# Minibinder variants against the WSC domain of mouse sialate:O-sulfotransferase 2

The target was the WSC domain of sialate:O-sulfotransferase 2 from Mus musculus.

Target sequence: KAKYIGCYLDDTQSRALRGVSFFDYKKMTVFRCQDNCAERGYLYAGLEFGAECYCGHKIQAANVSESDCDMECKGERGSVCGGINRLSVYRLQ

Starting binder sequence: GVLPDGTIEKLINIIINPMYVQVAIYAKTRALAQRLANELLANDGKDFKTEAEKRKVFSKIFNQ

Computed backbone of the complex, before any changes:
């Protein structure tokens, strides 16, 4: 149901997804991030640093190389959860 | 013992920072919130300066 949009640049001073966010440094998965953002009515969910989930209504950053999103999710080996200053962004609905 | 004046106020101001609130929301346990407070106290009641430092602390408290 969610569609992968791409890998995006992210910066603590200019967030790409500017809604709420949720961190789980033990159990984060792509699904958990998507589910939490969808429950709150956001259009986008983005995974960062293997453990950080950002929600938003618009993507306010540049698309970057997919190879930059190279960190596994803390809660699911083999799944990609962004990278350092990089969001793996999904469109919800 | 007796905590230095303003220590609790300083911790409250740090903990209500959006990044720490985000961690506490996902923690859903008193233990994890307490570990974060202990790390801040060990840092002289001061916030960590960089996102990299915060990420290191988050990794530590989730794995205790």
């Amino acid at each position: 149901k969610a569609k992968y949009i791409g890998c995006y640049l992210d910066d603590t001073q200019s967030r790409a997804l500017r809604g709420v966010s949720f961190f789980d440094y033990k159990k984060m998965t792509v699904f958990r991030c998507q589910d939490n953002c969808a429950e709150r009515g956001y259009l986008y969910a983005g995974l960062e640093f293997g453990a950080e989930c950002y929600c938003g209504h618009k993507i306010q950053a540049a698309n970057v190389s997919e190879s930059d999103c190279d960190m596994e999710c803390k809660g699911e080996r083999g799944s990609v959860c962004g990278g350092i200053n990089r969001l793996s962004v999904y469109r919800l609905q | 013992g007796v905590l230095p004046d303003g220590t609790i106020e300083k911790l409250i101001n740090i903990i209500i920072n959006p990044m720490y609130v985000q961690v506490a929301i996902y923690a859903k346990t008193r233990a994890l919130a307490q570990r974060l407070a202990n790390e801040l106290l060990a840092n002289d009641g001061k916030d960590f300066k960089t996102e990299a430092e915060k990420r290191k602390v988050f990794s530590k408290i989730f794995n205790q």

Nothing here rests on binding measurements; every structure and every effect was predicted.

## E51->L/S59->M

With E51->L/S59->M, the binder was predicted to hold the target less firmly than the starting design did. Both changes put hydrophobic side chains at polar positions of helix 2. Neither design could be placed reliably on the target, so contacts offered no explanation.

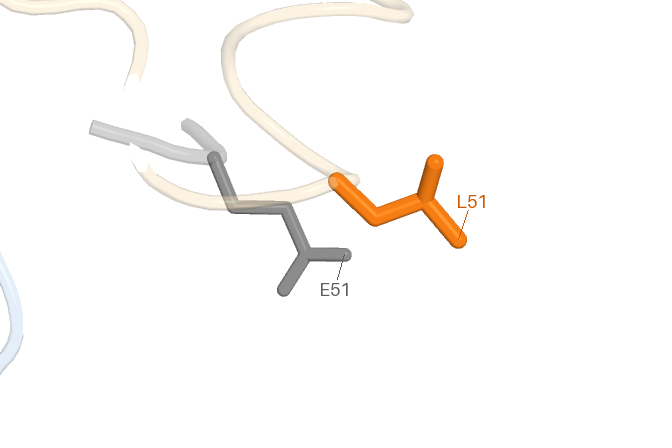
E51->L, with the old binder laid onto the new pose, the old side chain gray and the new one orange; target residues, blue in close-ups, are too distant to be drawn. In every panel, a dashed line is a polar contact in that particular model; the text counts only contacts that most of the models share.

## E51->D/F62->L

For predicted binding, E51->D/F62->L was unfavorable. It shortened an acid and replaced an aromatic ring with a branched side chain, both in helix 2. The binding mode remained uncertain, and the starting design was kept.

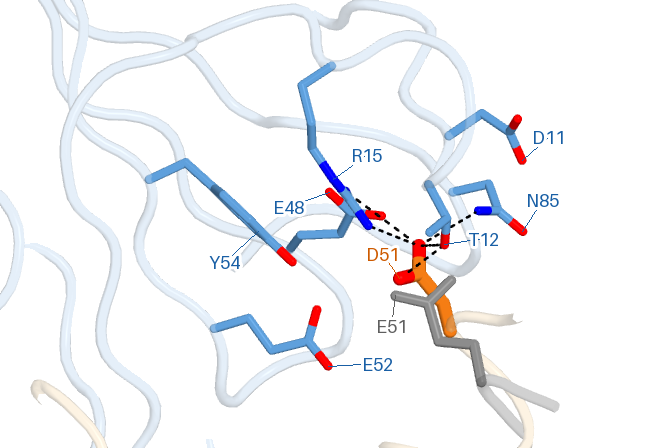
E51->D with target D11, T12, R15, E48, E52, Y54 and N85.

## Y26->W/F62->Y

There was reason to expect that Y26->W/F62->Y made binding weaker. Both positions stayed aromatic, with a larger ring system in strand 3 and an added hydroxyl in helix 2. No dependable complex emerged to show why the mutant fell behind the start.

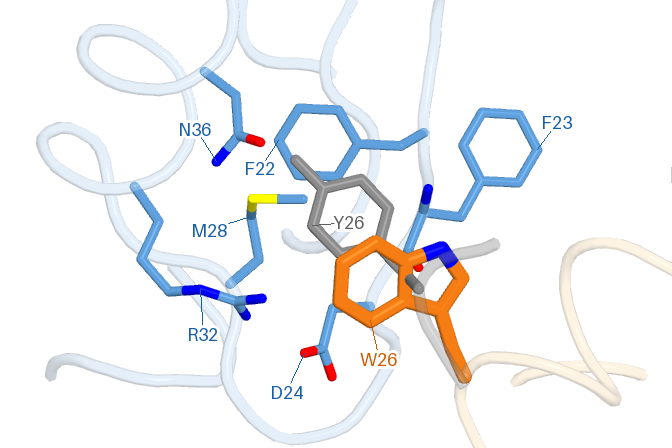
Y26->W with target F22, F23, D24, M28, R32 and N36.

## Q22->M/E51->D

The binder was changed by Q22->M/E51->D, and what followed was impaired binding in the model. Strand 3 lost a polar amide, and the helix 2 acid became shorter. The binder's placement was again unresolved, and neither change was kept.

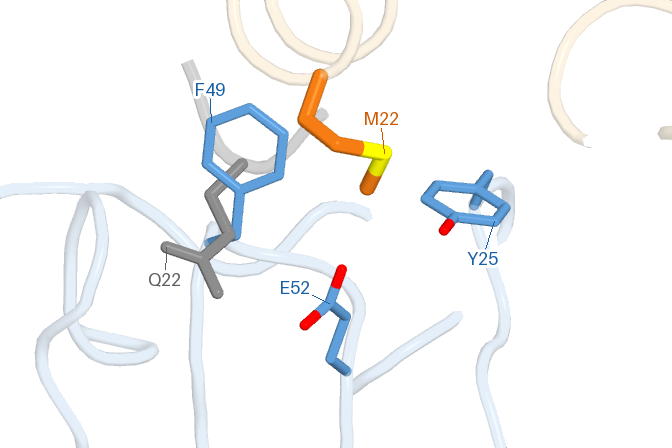
Q22->M with target Y25, F49 and E52, the old binder laid onto the new pose.

## Q22->I/E51->A

With Q22->I/E51->A, the binder was expected to hold the target less firmly than the start. Isoleucine generally suits strands and alanine suits helices, but these preferences did not produce a well-defined complex.

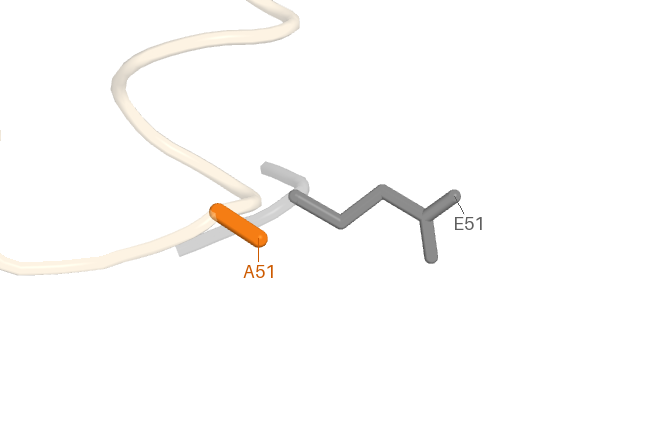
E51->A, with the old binder laid onto the new pose and no target residue near enough to draw.

## L11->F/K54->R

For predicted binding, L11->F/K54->R was highly favorable. The binder now took up a well-defined position. Its F11, in strand 2, rested against target F22. Its R54, in helix 2, lay against target F23, formed a salt bridge with target E52 and hydrogen-bonded to target Y54, although it also sat near the positive charge of target R15.

Arginine's broad, flat guanidinium group can serve several partners at once, and phenylalanine suits an aromatic neighbor. Either or both could have produced the gain. This mutant became the best design so far.

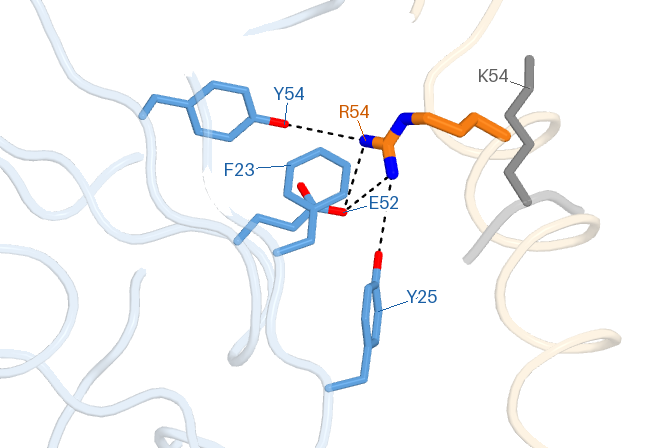
K54->R with target F23, Y25, E52 and Y54.

## Q22->M/E51->D on the L11->F/K54->R background

There was reason to expect that Q22->M/E51->D made binding much weaker on this background. Binder Q22 had made backbone hydrogen bonds to target S21 and F23 while leaning on target F22. Binder E51 had touched target T12 and formed a salt bridge with target R15, close to the target acids E48 and E52. The mutant could no longer be placed reliably, and the loss could not be assigned to either change.

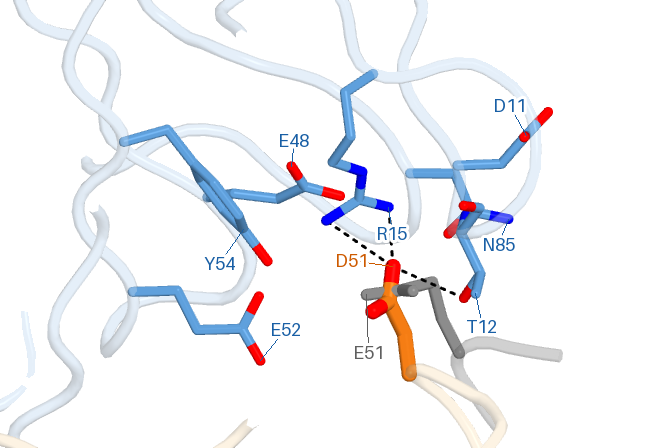
E51->D with target D11, T12, R15, E48, E52, Y54 and N85.

## V21->Q/R55->Y

The binder was changed by V21->Q/R55->Y, and severe impairment of computed binding followed. Binder V21 had nestled against target S21 and F23. Binder R55 had formed salt bridges with target E48 and E52, touched target F49 and hydrogen-bonded to target N85. The mutant had no clear binding mode, plausibly because glutamine brought polarity to a nonpolar contact, because tyrosine could not balance the two acids, or both.

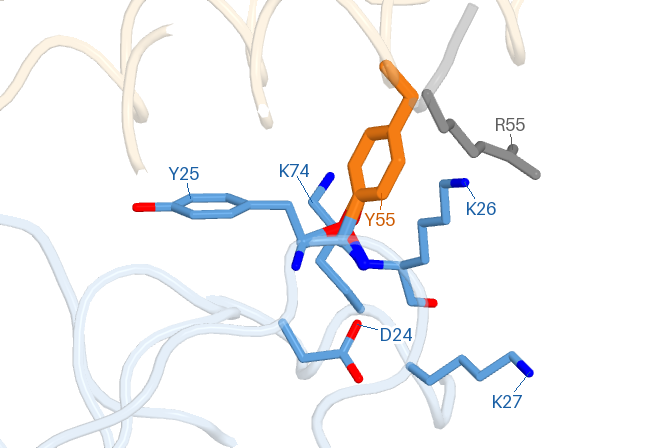
R55->Y with target D24, Y25, K26, K27 and K74, the old binder laid onto the new pose.

## M19->E/Q22->E

With M19->E/Q22->E, the binder was predicted to hold the target about as firmly as the best design so far. Binder M19 had lain against target R15 and Y54; E19 kept the R15 contact and added a salt bridge to it, but left Y54. Binder E22 preserved the backbone pairing and the contact with target F22, and gained a salt bridge to target R40.

Elsewhere, binder E51 reached target D11, while binder Y20 lost touch with target V20. Lost packing may have offset the new charge pairs. The changes were not carried forward.

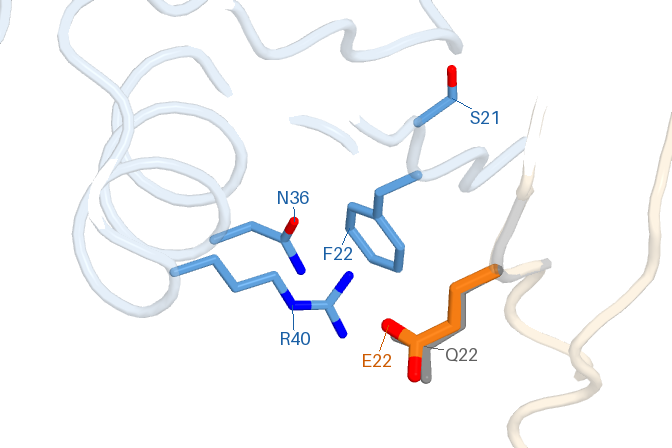
Q22->E with target S21, F22, N36 and R40.

## M19->E/T50->S

For modelled binding, M19->E/T50->S was highly unfavorable. The binder gave up the methionine that had covered target R15 and Y54, along with a loop threonine that had only grazed target T12, and its placement became uncertain. M19->E had been tolerated beside Q22->E, so either that partner had compensated for it or T50 mattered more than its slight contact suggested.

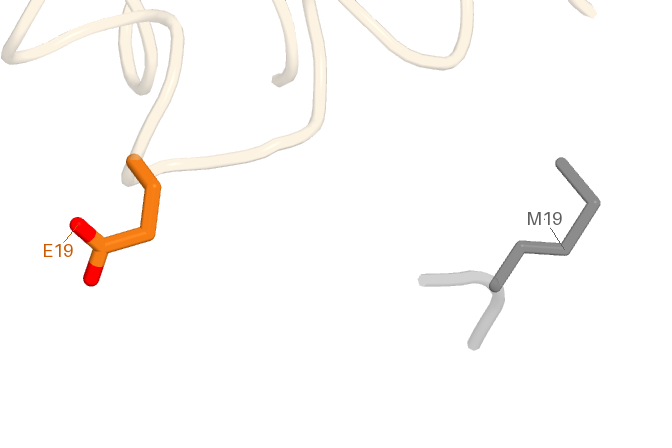
M19->E, with the old binder laid onto the new pose and no target residue within drawing range.

## Q22->E/L32->K

There was reason to expect that Q22->E/L32->K made binding neither much stronger nor much weaker. Binder E22 again kept its backbone bonds and paired with target R40, while position 32, in helix 1, had no lasting target contact before or after.

Binder E9 gained a salt bridge to target K27 but approached the like-charged target D24. Binder M19 picked up target S21, which binder V21 lost, and binder Y20 slipped off target V20. The added salt bridges brought no net benefit, and the mutant was set aside.

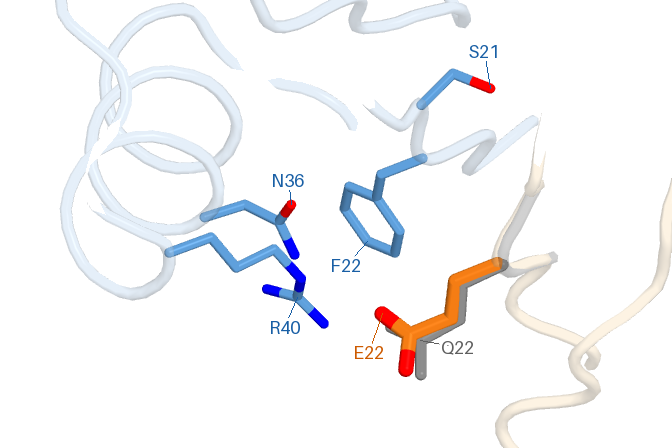
Q22->E with target S21, F22, N36 and R40.

## M19->R/Y20->P

The binder was changed by M19->R/Y20->P, with essentially no net effect on predicted binding. Binder R19 stayed against target R15 and traded target Y54 for target R18, hydrogen-bonding to its backbone but also nearing its positive charge. Binder P20 retained tyrosine's contact with target V20 and its backbone bond to target S21, suggesting that the aromatic ring was dispensable.

New hydrogen bonds linked binder Q22 to target R40 and binder E51 to target T12 and Y54, and binder R54 was no longer close to target R15. The best design so far nevertheless stayed unchanged.

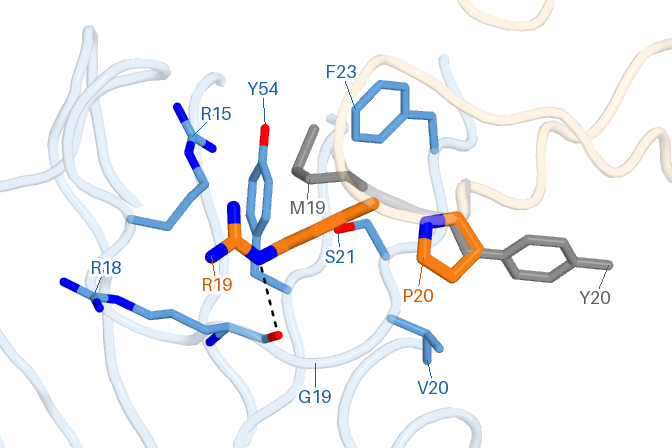
M19->R/Y20->P with target R15, R18, G19, V20, S21, F23 and Y54.

## V21->L/F62->L

With V21->L/F62->L, the binder was computed to hold the target far less firmly. Binder V21 had fitted against target S21 and F23, and binder F62 against target Y25. Both positions stayed hydrophobic, yet no trustworthy complex remained. Shape may therefore have mattered, although this pair alone could not show at which site.

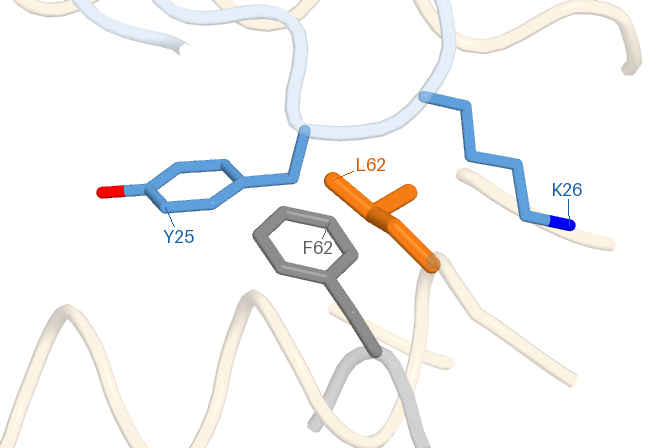
F62->L with target Y25 and K26.

## E51->H/R55->T

For predicted binding, E51->H/R55->T was strongly unfavorable. The changes removed the binder acid that had paired with target R15 and the binder arginine that had paired with target E48 and E52. The binding mode became unresolved. Loss of this charge matching was a likely cause, since histidine is mostly neutral and threonine is short and uncharged.

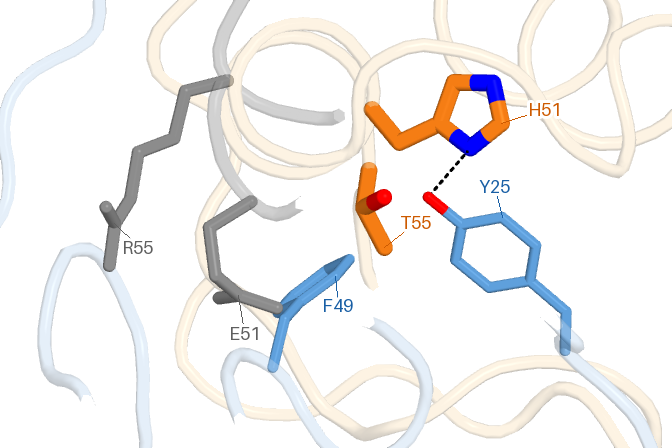
E51->H/R55->T with target Y25 and F49, the old binder laid onto the new pose.

## V21->L/Q22->Y

There was reason to expect that V21->L/Q22->Y made binding far weaker. Both changes enlarged side chains where binder strand 3 had run along target S21, F22 and F23, and the mutant found no reliable placement. Every mutant that replaced V21 had fared far worse, hinting that a small, beta-branched residue suited this site, but each also carried a second change.

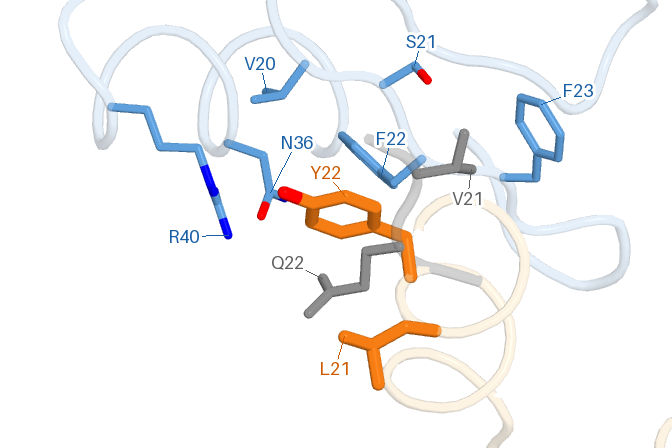
V21->L/Q22->Y with target V20, S21, F22, F23, N36 and R40.

## Y20->P/E51->D

The binder was changed by Y20->P/E51->D, and what followed was enhanced binding in the model. Binder P20 kept the contact with target V20 and the backbone pairing with target S21, and its backbone made a further hydrogen bond to that serine. Binder D51 kept the salt bridge to target R15, gave up packing against target T12 and hydrogen-bonded to target N85. It remained near target E48 but was clear of target E52.

Binder E9 paired with target K27 while nearing target D24, binder M19 reached target R18, and binder V21 lost target S21. Proline may have steadied the backbone, and the shorter acid may have eased repulsion. Neither change had brought a gain with other partners, so the benefit appeared to depend on context. Both were carried forward.

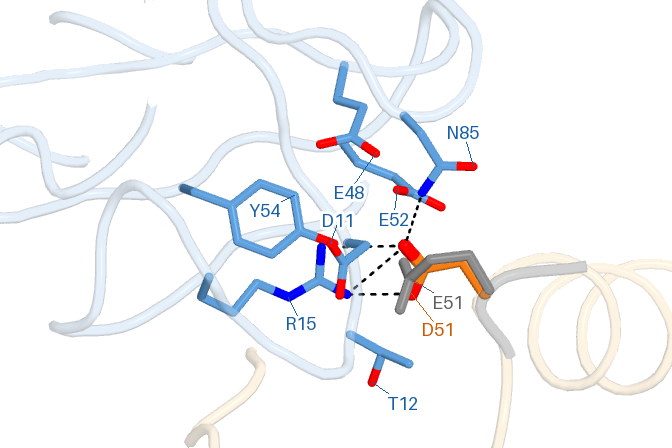
E51->D with target D11, T12, R15, E48, E52, Y54 and N85.

## L36->K/F62->L

With L36->K/F62->L, the binder was predicted to hold the target slightly more firmly than the best design so far. Binder position 36, in helix 1, made no persistent target contact as either residue. Binder L62 rested on target Y25 as phenylalanine had, which cast more suspicion on position 21 in the V21->L/F62->L mutant.

Hydrogen bonds appeared from binder Q22 to target N36 and from binder D51 to the backbone of target T12. Binder E9 was no longer near target D24, and binder V23 lost contact with target F23. The small gain could not be traced to either change, and both were kept.

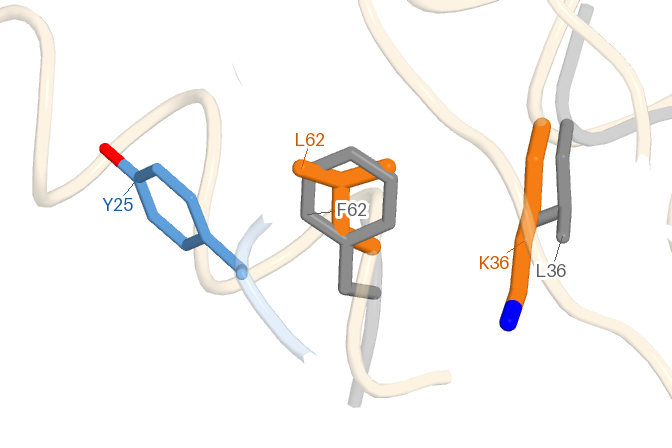
L36->K/F62->L with target Y25.

## L11->F/Y20->P/L36->K/E51->D/K54->R/F62->L

The design carrying these six changes was the best overall, with predicted binding far better than that of the start.

Final binder sequence: GVLPDGTIEKFINIIINPMPVQVAIYAKTRALAQRKANELLANDGKDFKTDAERRKVFSKILNQ

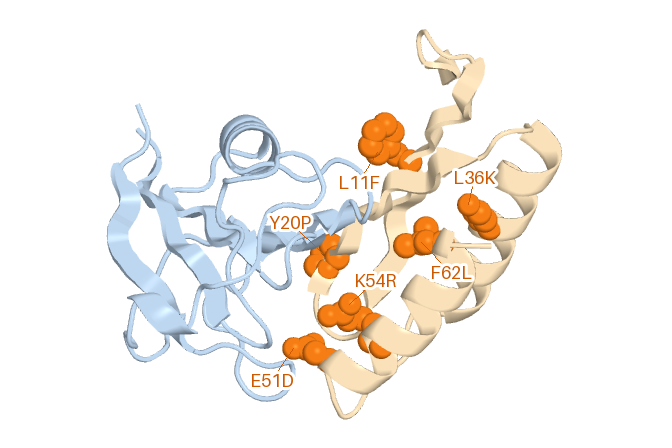
The whole final complex, with the target pale blue, the binder pale orange and the side chains that differ from the start as orange spheres.

The predictions favored a binder whose strand 3 paired with the backbone of target S21 and F23, here through P20, Q22 and A24. Around that pairing they favored hydrophobic side chains: binder F11 on target F22, binder V21 and F58 on target F23, leucine or phenylalanine at binder position 62 on target Y25, and binder M19 against target R15, R18, V20, S21 and Y54. Polar support came from binder Y26, hydrogen-bonded to target D24 and R32, and binder E9, paired with target K27 and R32.

On helix 2, the predictions favored matched charges: an acid at position 51 for target R15, arginine at 54 for target E52 and Y54, and arginine at 55 for target E48 and E52. Extra salt bridges from binder positions 19 and 22 gave no net gain. Although all the evidence came from paired changes, the predictions argued against a larger or polar residue at binder position 21, a bulky hydrophobic or aromatic one at 22, and loss of the charges at 51 and 55.